# Side-chain edits in a nanobody designed against a DUF4440 protein

The target is a DUF4440 domain-containing protein from Gammaproteobacteria.

Target sequence: MHSYNTRQNPDVVTRLLHPSFREVGRSGNRFDYEETLASLKGEANSAGLIHSQDYECIELEPYTQLLLYKSAWVDESCVISTFTQCSSIWVFTGQSWQMQYHQGTPCASFEFVSAVVG

Starting nanobody, numbered sequentially along its chain: EVQLLESGGGLVQPGGSLRLSCAASGRIFSGLLMAWFRQAPGKERELVSEIINEIFKFYADSVKGRFTISRDNSKNTLYLQMNSLKPEDTAVYYCNALSFGSDRDIIYWGQGTLVTVSS

Here is the predicted structure of the unmutated complex.
């Protein structure tokens, strides 16, 4: 069963990422739009989940928002790792909001606060 | 594994209303961006509405003023209230979520729920 993750993933990414997108990863390495697009094609069949919480949105300008949140990786065995403080800048282009910048900084573990569906 | 499950579709007459729901099935879900797409027979999939966090909302011109997107993070549920429905709203509606992390980004799609608007 593979249909739900492979549909229109490239189309979604090209809609959501600003063409001038830049990212600084946990490693300190920088990535651009093309590198991120290529990475997402390879991640369509990932064996884990990205959890995120504690969103805070700071309006920098009417069409520019700074979004802060925490994230962590949850693998197939429910082991939690890769705790990250995240920031991203979203811009409204007249048609939609696009992410122009993302940065992740390693951080101490935190407790999950999302509801569990089950 | 997170799975998105849409519900609330069905047959309705023009001018009627439907409320679509999308629930996450799984232990953990907190997609940064969620959206509704639709695909009419013989057409390409198109964005209907999107919501970032609980605040930033977008609507396609064809649905503005008639559809309302909302999100309840405590229930991990996305909603689409569809009012004043028209035959051209007939389509399969899909829930979409995007989660961003520093190492990877993951995109989730639901299986879809059919909405038919006919007299």
């Amino acid at each position: 069963m593979h249909s739900y993750n492979t549909r229109q993933n490239p189309d979604v990414v090209t809609r959501l990422l600003h063409p001038s997108f830049r990212e600084v990863g946990r490693s300190g390495n920088r990535f651009d739009y093309e590198e991120t697009l290529a990475s997402l094609k390879g991640e369509a069949n990932s064996a884990g989940l990205i959890h995120s919480q504690d969103y805070e949105c700071i309006e920098l300008e009417p069409y520019t928002q700074l979004l802060l949140y925490k994230s962590a990786w949850v693998d197939e065995s429910c082991v939690i790792s890769t705790f990250t403080q995240c920031s991203s800048i979203w811009v409204f282009t007249g048609q939609s909001w696009q992410m122009q910048y993302h940065q992740g900084t390693p951080c101490a573990s935190f407790e999950f606060v999302s509801a569990v569906v089950g | 594994e997170v799975q998105l499950l849409e519900s609330g579709g069905g047959l309705v007459q023009p001018g009627g209303s439907l409320r679509l729901s999308c629930a996450a099935s799984g232990r953990i879900f907190s997609g940064l961006l969620m959206a509704w797409f639709r695909q009419a027979p013989g057409k390409e999939r198109e964005l209907v509405s999107e919501i970032i966090n609980e605040i930033f909302k977008f609507y396609a011109d064809s649905v503005k003023g008639r559809f309302t997107i909302s999100r309840d993070n405590s229930k991990n549920t996305l909603y689409l209230q569809m009012n004043s429905l028209k035959p051209e709203d007939t389509a399969v509606y899909y829930c979409n979520a995007l989660s961003f992390g520093s190492d990877r980004d993951i995109i989730y799609w639901g299986q879809g729920t059919l909405v038919t608007v006919s007299s």

All structures and effects on binding described here are computational predictions, not measurements.

1. With valine in place of the binder's Leu32 and glutamine in place of its Ile106, predicted affinity is essentially unchanged. In CDR1, the shorter Val32 still meets target Tyr55 and Tyr69 but no longer reaches Leu67. In CDR3, Gln106 keeps the packing against target Leu49, Ile50 and Trp73 and adds hydrogen bonds to the backbone of Gly48 and Ile50. Loss and gain may cancel, and the starting sequence remains the current lead.

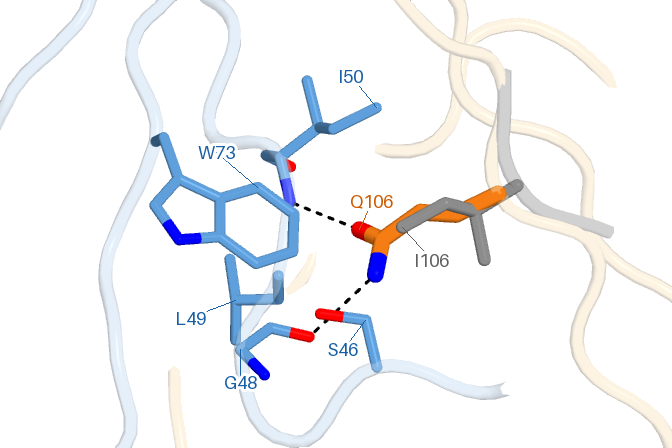
Glutamine (orange) in place of binder Ile106 (gray), with target Gly48, Leu49, Ile50 and Trp73 in blue. Each close-up shows one of several predicted models, with close polar atoms joined by dashes; the text goes by what most predictions agree on, which may be fewer bonds.

2. Leucine in place of Phe100, in CDR3, ranks about level with the current lead and is not kept. The phenylalanine lies against target Trp90 and Met99, with its backbone hydrogen-bonded to Tyr69, whereas leucine retains only Met99. The contacts do not explain why these losses cost so little.

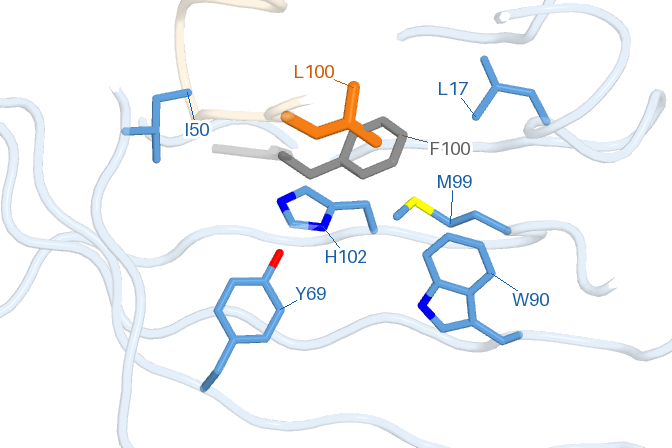
Leucine in place of binder Phe100, shown with target Tyr69, Trp90 and Met99.

3. A design with asparagine in place of Phe58 and glutamine in place of Ile106 is a better predicted binder and becomes the current lead. In CDR2, Asn58 stays against target Ser96 but gives up Gln95, while Gln106 rests on target Ile50 and Trp73 and lets go of Leu49. Amides may suit these partly polar surroundings better than hydrocarbon side chains do, although neither edit can be credited separately.

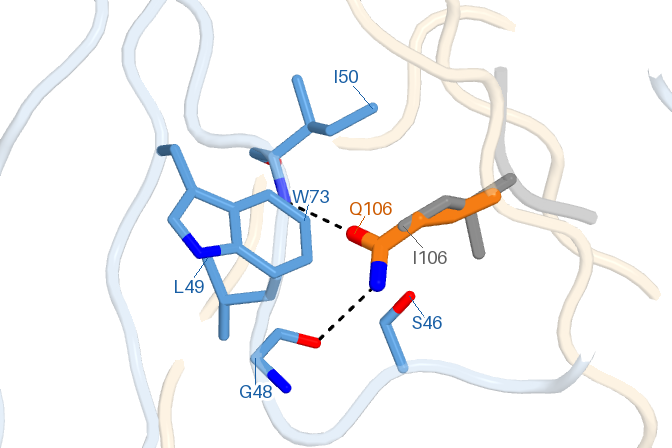
Glutamine in place of binder Ile106, shown with target Leu49, Ile50 and Trp73.

4. Proline in place of Phe56, together with tyrosine in place of Arg104, ranks worse, and both edits are dropped. In the current lead, Phe56 of CDR2 sits among target Cys57, Gln65, Trp90 and Trp97, and Arg104 of CDR3 lies on target Trp73. The variant cannot be placed reliably, so its contacts are unknown. Proline removes an aromatic ring and constrains the backbone, but either edit could be responsible.

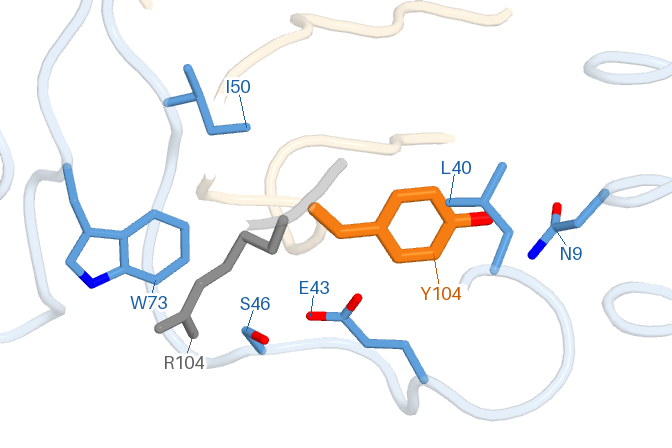
Tyrosine in place of binder Arg104, superimposed on the earlier design's pose, with target Glu43, Ile50 and Trp73.

5. Predicted affinity increases with valine in place of Asp105, and this design becomes the current lead. Both side chains touch Leu40 on a target helix, and valine plausibly gives that leucine a better partner than a carboxylate, which is costly to shield from water. The binder also shifts: its Ile52 reaches target Trp97, and its Asn58 leaves target Ser96 to contact Phe92 and hydrogen-bond to the Gln95 backbone.

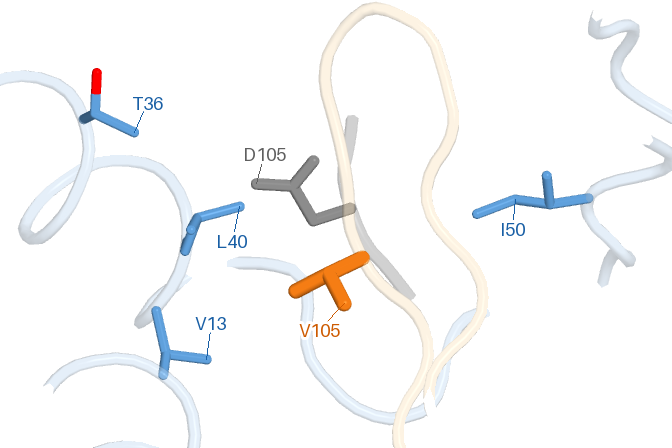
Valine in place of binder Asp105, shown with target Val13, Thr36, Leu40 and Ile50.

6. Asparagine in place of Ser30 makes little difference to predicted affinity and is not retained. In the current lead, this CDR1 serine only grazes target Tyr55. Asn30 settles against target Ser52 and forms hydrogen bonds with Ser52 and Tyr55. Such bonds may merely replace those otherwise made with water.

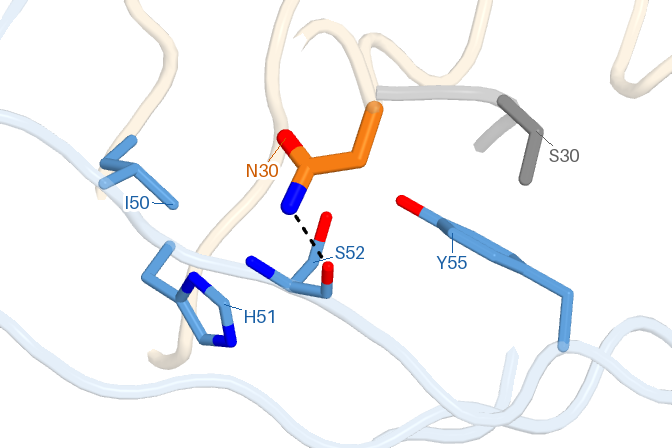
Asparagine in place of binder Ser30, shown with target His51, Ser52 and Tyr55.

7. With isoleucine in place of Leu33, the ranking hardly moves and the current lead stands. Both isomers fit against target Leu16 and Trp90, although the binder's Phe100 loses touch with Trp90 in the variant. This hydrophobic patch appears to accept either branching pattern.

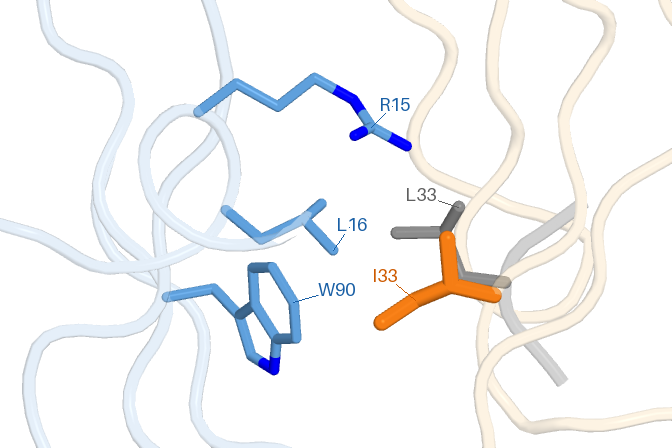
Isoleucine in place of binder Leu33, shown with target Arg15, Leu16 and Trp90.

8. Aspartate in place of Ser30 and tryptophan in place of Tyr108 are together expected to leave affinity much as it is, and neither is kept. Asp30 trades a marginal contact with target Tyr55 for no consistent partner. At the end of CDR3, Trp108 only brushes target Leu49, as tyrosine does, along with Tyr4. Both positions are probably too peripheral for the added charge or bulk to matter.

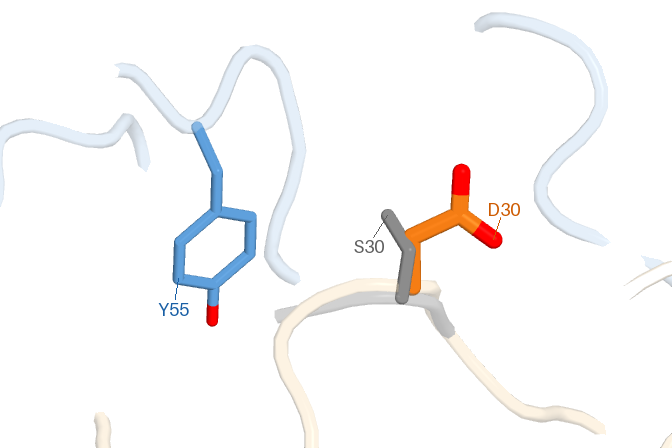
Aspartate in place of binder Ser30, shown with target Tyr55.

9. Lysine in place of Asn53 gives a comparable predicted binder, leaving the current lead unchanged. The CDR2 asparagine has no persistent contact, whereas the longer lysine reaches target Tyr55. Laying its methylene groups against a ring may only just repay the cost of ordering so flexible a side chain.

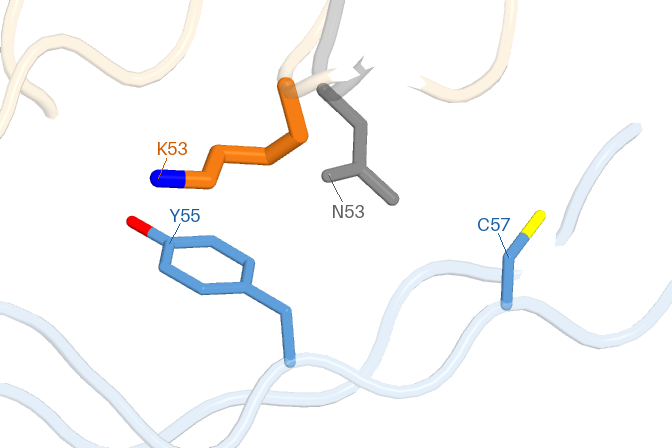
Lysine in place of binder Asn53, shown with target Tyr55 and Cys57.

10. Combining methionine in place of Gly26 with phenylalanine in place of Tyr108 has no clear effect on predicted affinity, and the pair is set aside. Where Gly26 skims target Gly118, Met26 lies against Ala115 in the target's C-terminal tail. Phe108 firms up the faint contact with target Leu49. The added packing may be too exposed to contribute much.

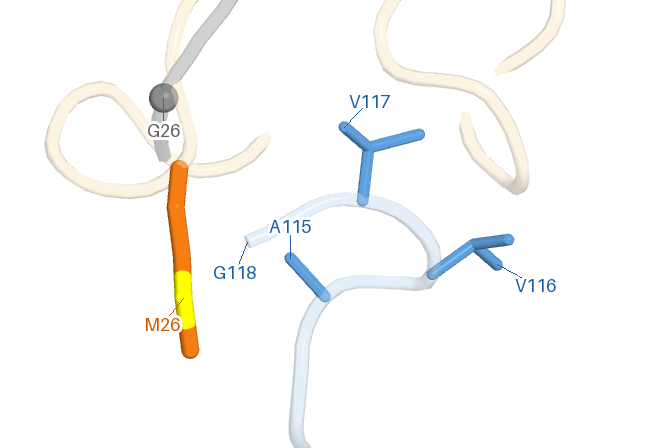
Methionine in place of binder Gly26, shown with target Ala115 through Gly118.

11. Methionine in place of Leu32 ranks alongside the current lead and is not adopted. By this stage Leu32 makes only glancing contact with target Tyr55, while methionine extends across Tyr55, Leu67 and Tyr69. Its flexible, nonpolar chain fits that surface, and the contacts leave the lack of benefit unexplained.

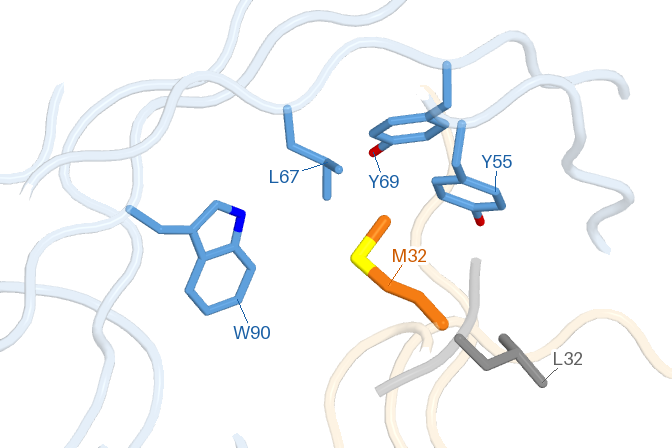
Methionine in place of binder Leu32, shown with target Tyr55, Leu67 and Tyr69.

12. With isoleucine in place of Leu32, predicted affinity holds steady and leucine stays. Ile32 engages target Tyr55, Tyr69 and Trp90, where leucine scarcely reaches Tyr55. Taken with the valine and methionine designs, this suggests that the position tolerates several nonpolar shapes without preferring any.

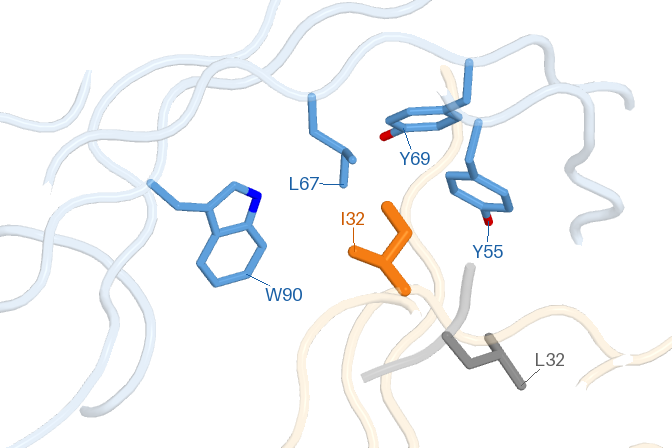
Isoleucine in place of binder Leu32, shown with target Tyr55, Tyr69 and Trp90.

13. The design with proline in place of Arg104 is predicted to bind far more weakly and is discarded. Arginine stretches along target Ile50 and Trp73, but proline loses both and only grazes Ser39. The binder shifts, separating its Ile52 from target Trp97 and its Asn58 from target Phe92 and Gln95, and new contacts elsewhere do not compensate. Proline probably distorts CDR3 as well as removing a long packing side chain.

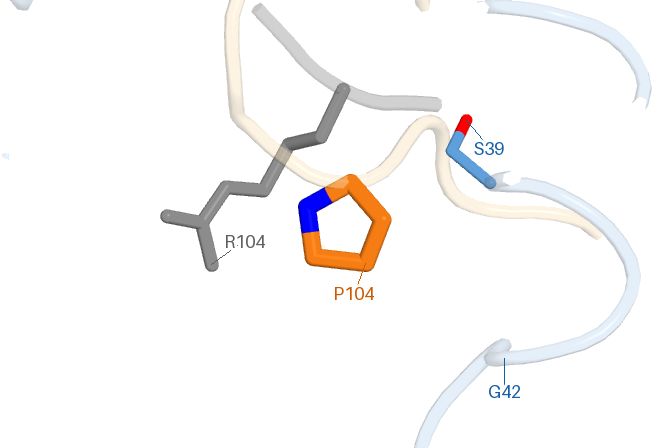
Proline in place of binder Arg104, with the old binder superimposed on the new pose and target Ser39 and Gly42 drawn.

14. Leucine in place of Ile52 is expected to enhance affinity, and this design becomes the current lead. The CDR2 side chain moves from target Trp90 and Trp97 to Leu67. Nearby, binder Phe56 exchanges target Cys57 for Trp90, and the backbone of binder Lys57 hydrogen-bonds to target Trp97. A salt bridge from binder Arg45 to target Asp11 appears as one from binder Glu50 to target Arg15 disappears. Moving the branch point outward may let CDR2 settle more closely against the tryptophans.

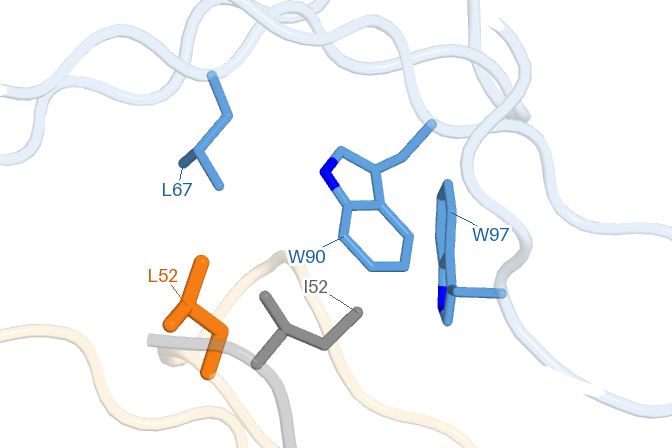
Leucine in place of binder Ile52, shown with target Leu67, Trp90 and Trp97.

15. Tyrosine in place of Phe56 yields a poorer predicted binder and is rejected. Tyr56 keeps target Gln65 and Trp97, adds Cys57 and hydrogen-bonds to Gln65, but it loses Trp90. The backbone bond from binder Lys57 to target Trp97 also goes, and the salt bridges revert. Accommodating the hydroxyl seems to undo the arrangement that accompanies Leu52.

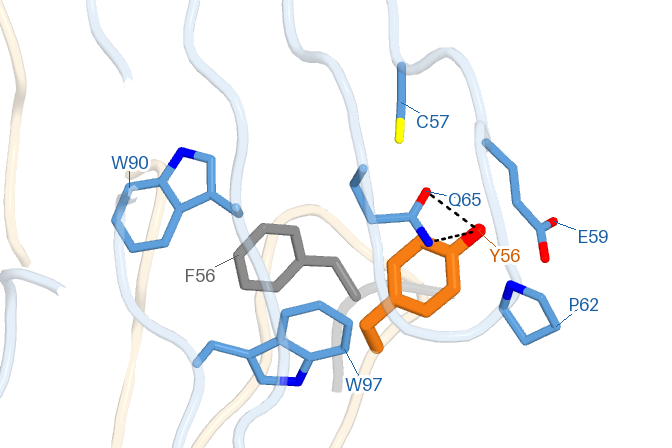
Tyrosine in place of binder Phe56, shown with target Cys57, Gln65, Trp90 and Trp97.

16. With tyrosine in place of Arg104, predicted affinity decreases, so arginine stays. Tyr104 holds on to target Ile50 but not Trp73. Proline also loses Trp73, which suggests that a long, flexible, positively charged side chain suits this indole ring better than either more rigid replacement.

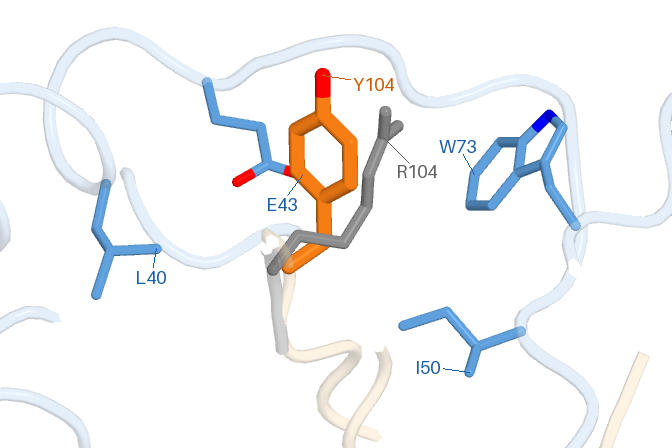
Tyrosine in place of binder Arg104, shown with target Leu40, Glu43, Ile50 and Trp73.

17. Alanine in place of Gly31 ranks about the same as the current lead and is not carried forward. The glycine lightly touches target Tyr55, and alanine is just as marginal against target Val117. Binder Leu32 gains packing with target Tyr55 and Leu67 while binder Leu33 loses target Trp90, so the methyl group appears mainly to redistribute CDR1 contacts.

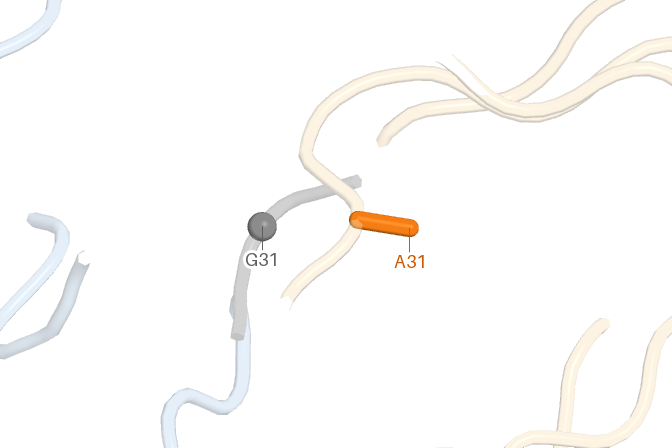
Alanine in place of binder Gly31, with the old binder superimposed on the new pose and no target residue near enough to draw.

18. Pairing alanine in place of Gly31 with glutamate in place of Ile107 leaves predicted affinity about level, and the current lead stands. Ala31, like glycine, hardly meets target Tyr55. In CDR3, Glu107 preserves the contact with target Val12 and adds a salt bridge to Arg15 on the same helix. The cost of drawing both charges out of water may offset their attraction.

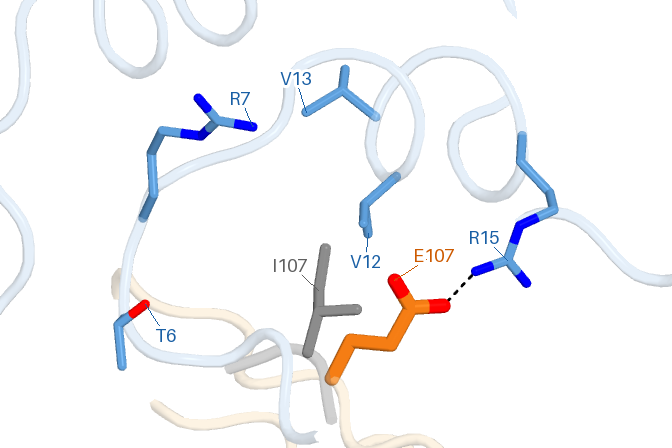
Glutamate in place of binder Ile107, shown with target Arg7, Val12 and Arg15.

19. With leucine in place of Ser99 and glutamate in place of Ile107, the nanobody is predicted to bind more tightly and becomes the current lead. Leu99 presses against target Ile50, which serine only brushes, while Glu107 trades firm contact with target Val12 for light contact with Thr6, Arg7 and Val12. The binder shifts, its Arg27 hydrogen-bonding to target His51 and its Ile28 and Leu33 meeting target Tyr55 and Leu16, respectively. The new hydrophobic packing is a plausible cause, but Leu99 is never tested alone.

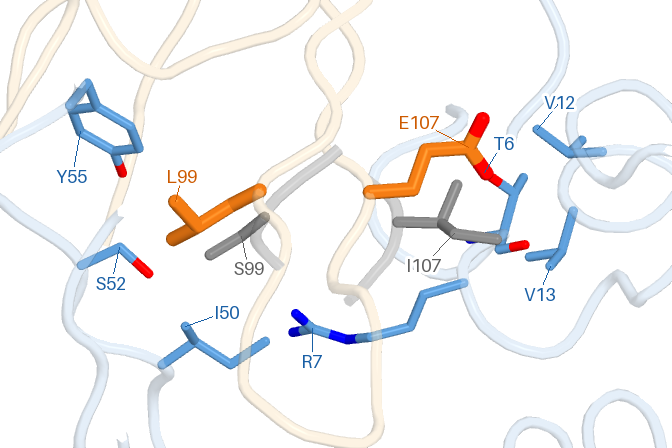
Leucine in place of binder Ser99 and glutamate in place of Ile107, shown with target Thr6, Arg7, Val12 and Ile50.

Design 19 is the best overall, ranking far better than the starting nanobody, and its interface is predicted with confidence. It carries the edited residues Leu52, Asn58, Leu99, Val105, Gln106 and Glu107.

Final sequence: EVQLLESGGGLVQPGGSLRLSCAASGRIFSGLLMAWFRQAPGKERELVSEILNEIFKNYADSVKGRFTISRDNSKNTLYLQMNSLKPEDTAVYYCNALLFGSDRVQEYWGQGTLVTVSS

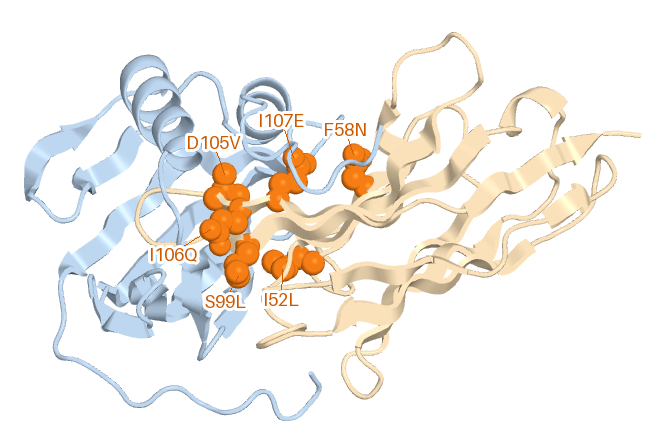
The final complex, with the target in pale blue, the binder in pale orange and side chains that differ from the start as orange spheres.

The predictions favor a binder that covers this target's nonpolar surfaces chiefly with CDR2 and CDR3. In CDR2, they prefer leucine at position 52 against target Leu67, and phenylalanine at 56 against target Trp90 and Trp97. Hydrogen bonds border that packing, from the binder's Lys57 backbone to target Trp97 and from its Asn58 to the backbone of target Gln95.

In CDR3, they favor valine over aspartate at 105, near target Leu40, and arginine at 104 along target Ile50 and Trp73. Leucine at 99 against target Ile50 and glutamine at 106, bonded to the backbone of target Gly48 and Ile50, are supported only by paired edits, as are the binder's Asn58 and Glu107. Position 100 accepts phenylalanine or leucine against target Met99. CDR1 adds support through Arg27, Ile28 and an aliphatic residue at 33, while the edits tried at 26 and 30 to 32 bring no predicted gain.

The predictions argue against tyrosine at binder position 56 and against tyrosine or, above all, proline at 104. Proline at 56 is suspect, though never tested alone. An extra hydrogen bond or salt bridge is no assurance of higher predicted affinity, and the clearest gains come from matching the polarity and shape of a side chain to the hydrophobic surface it faces.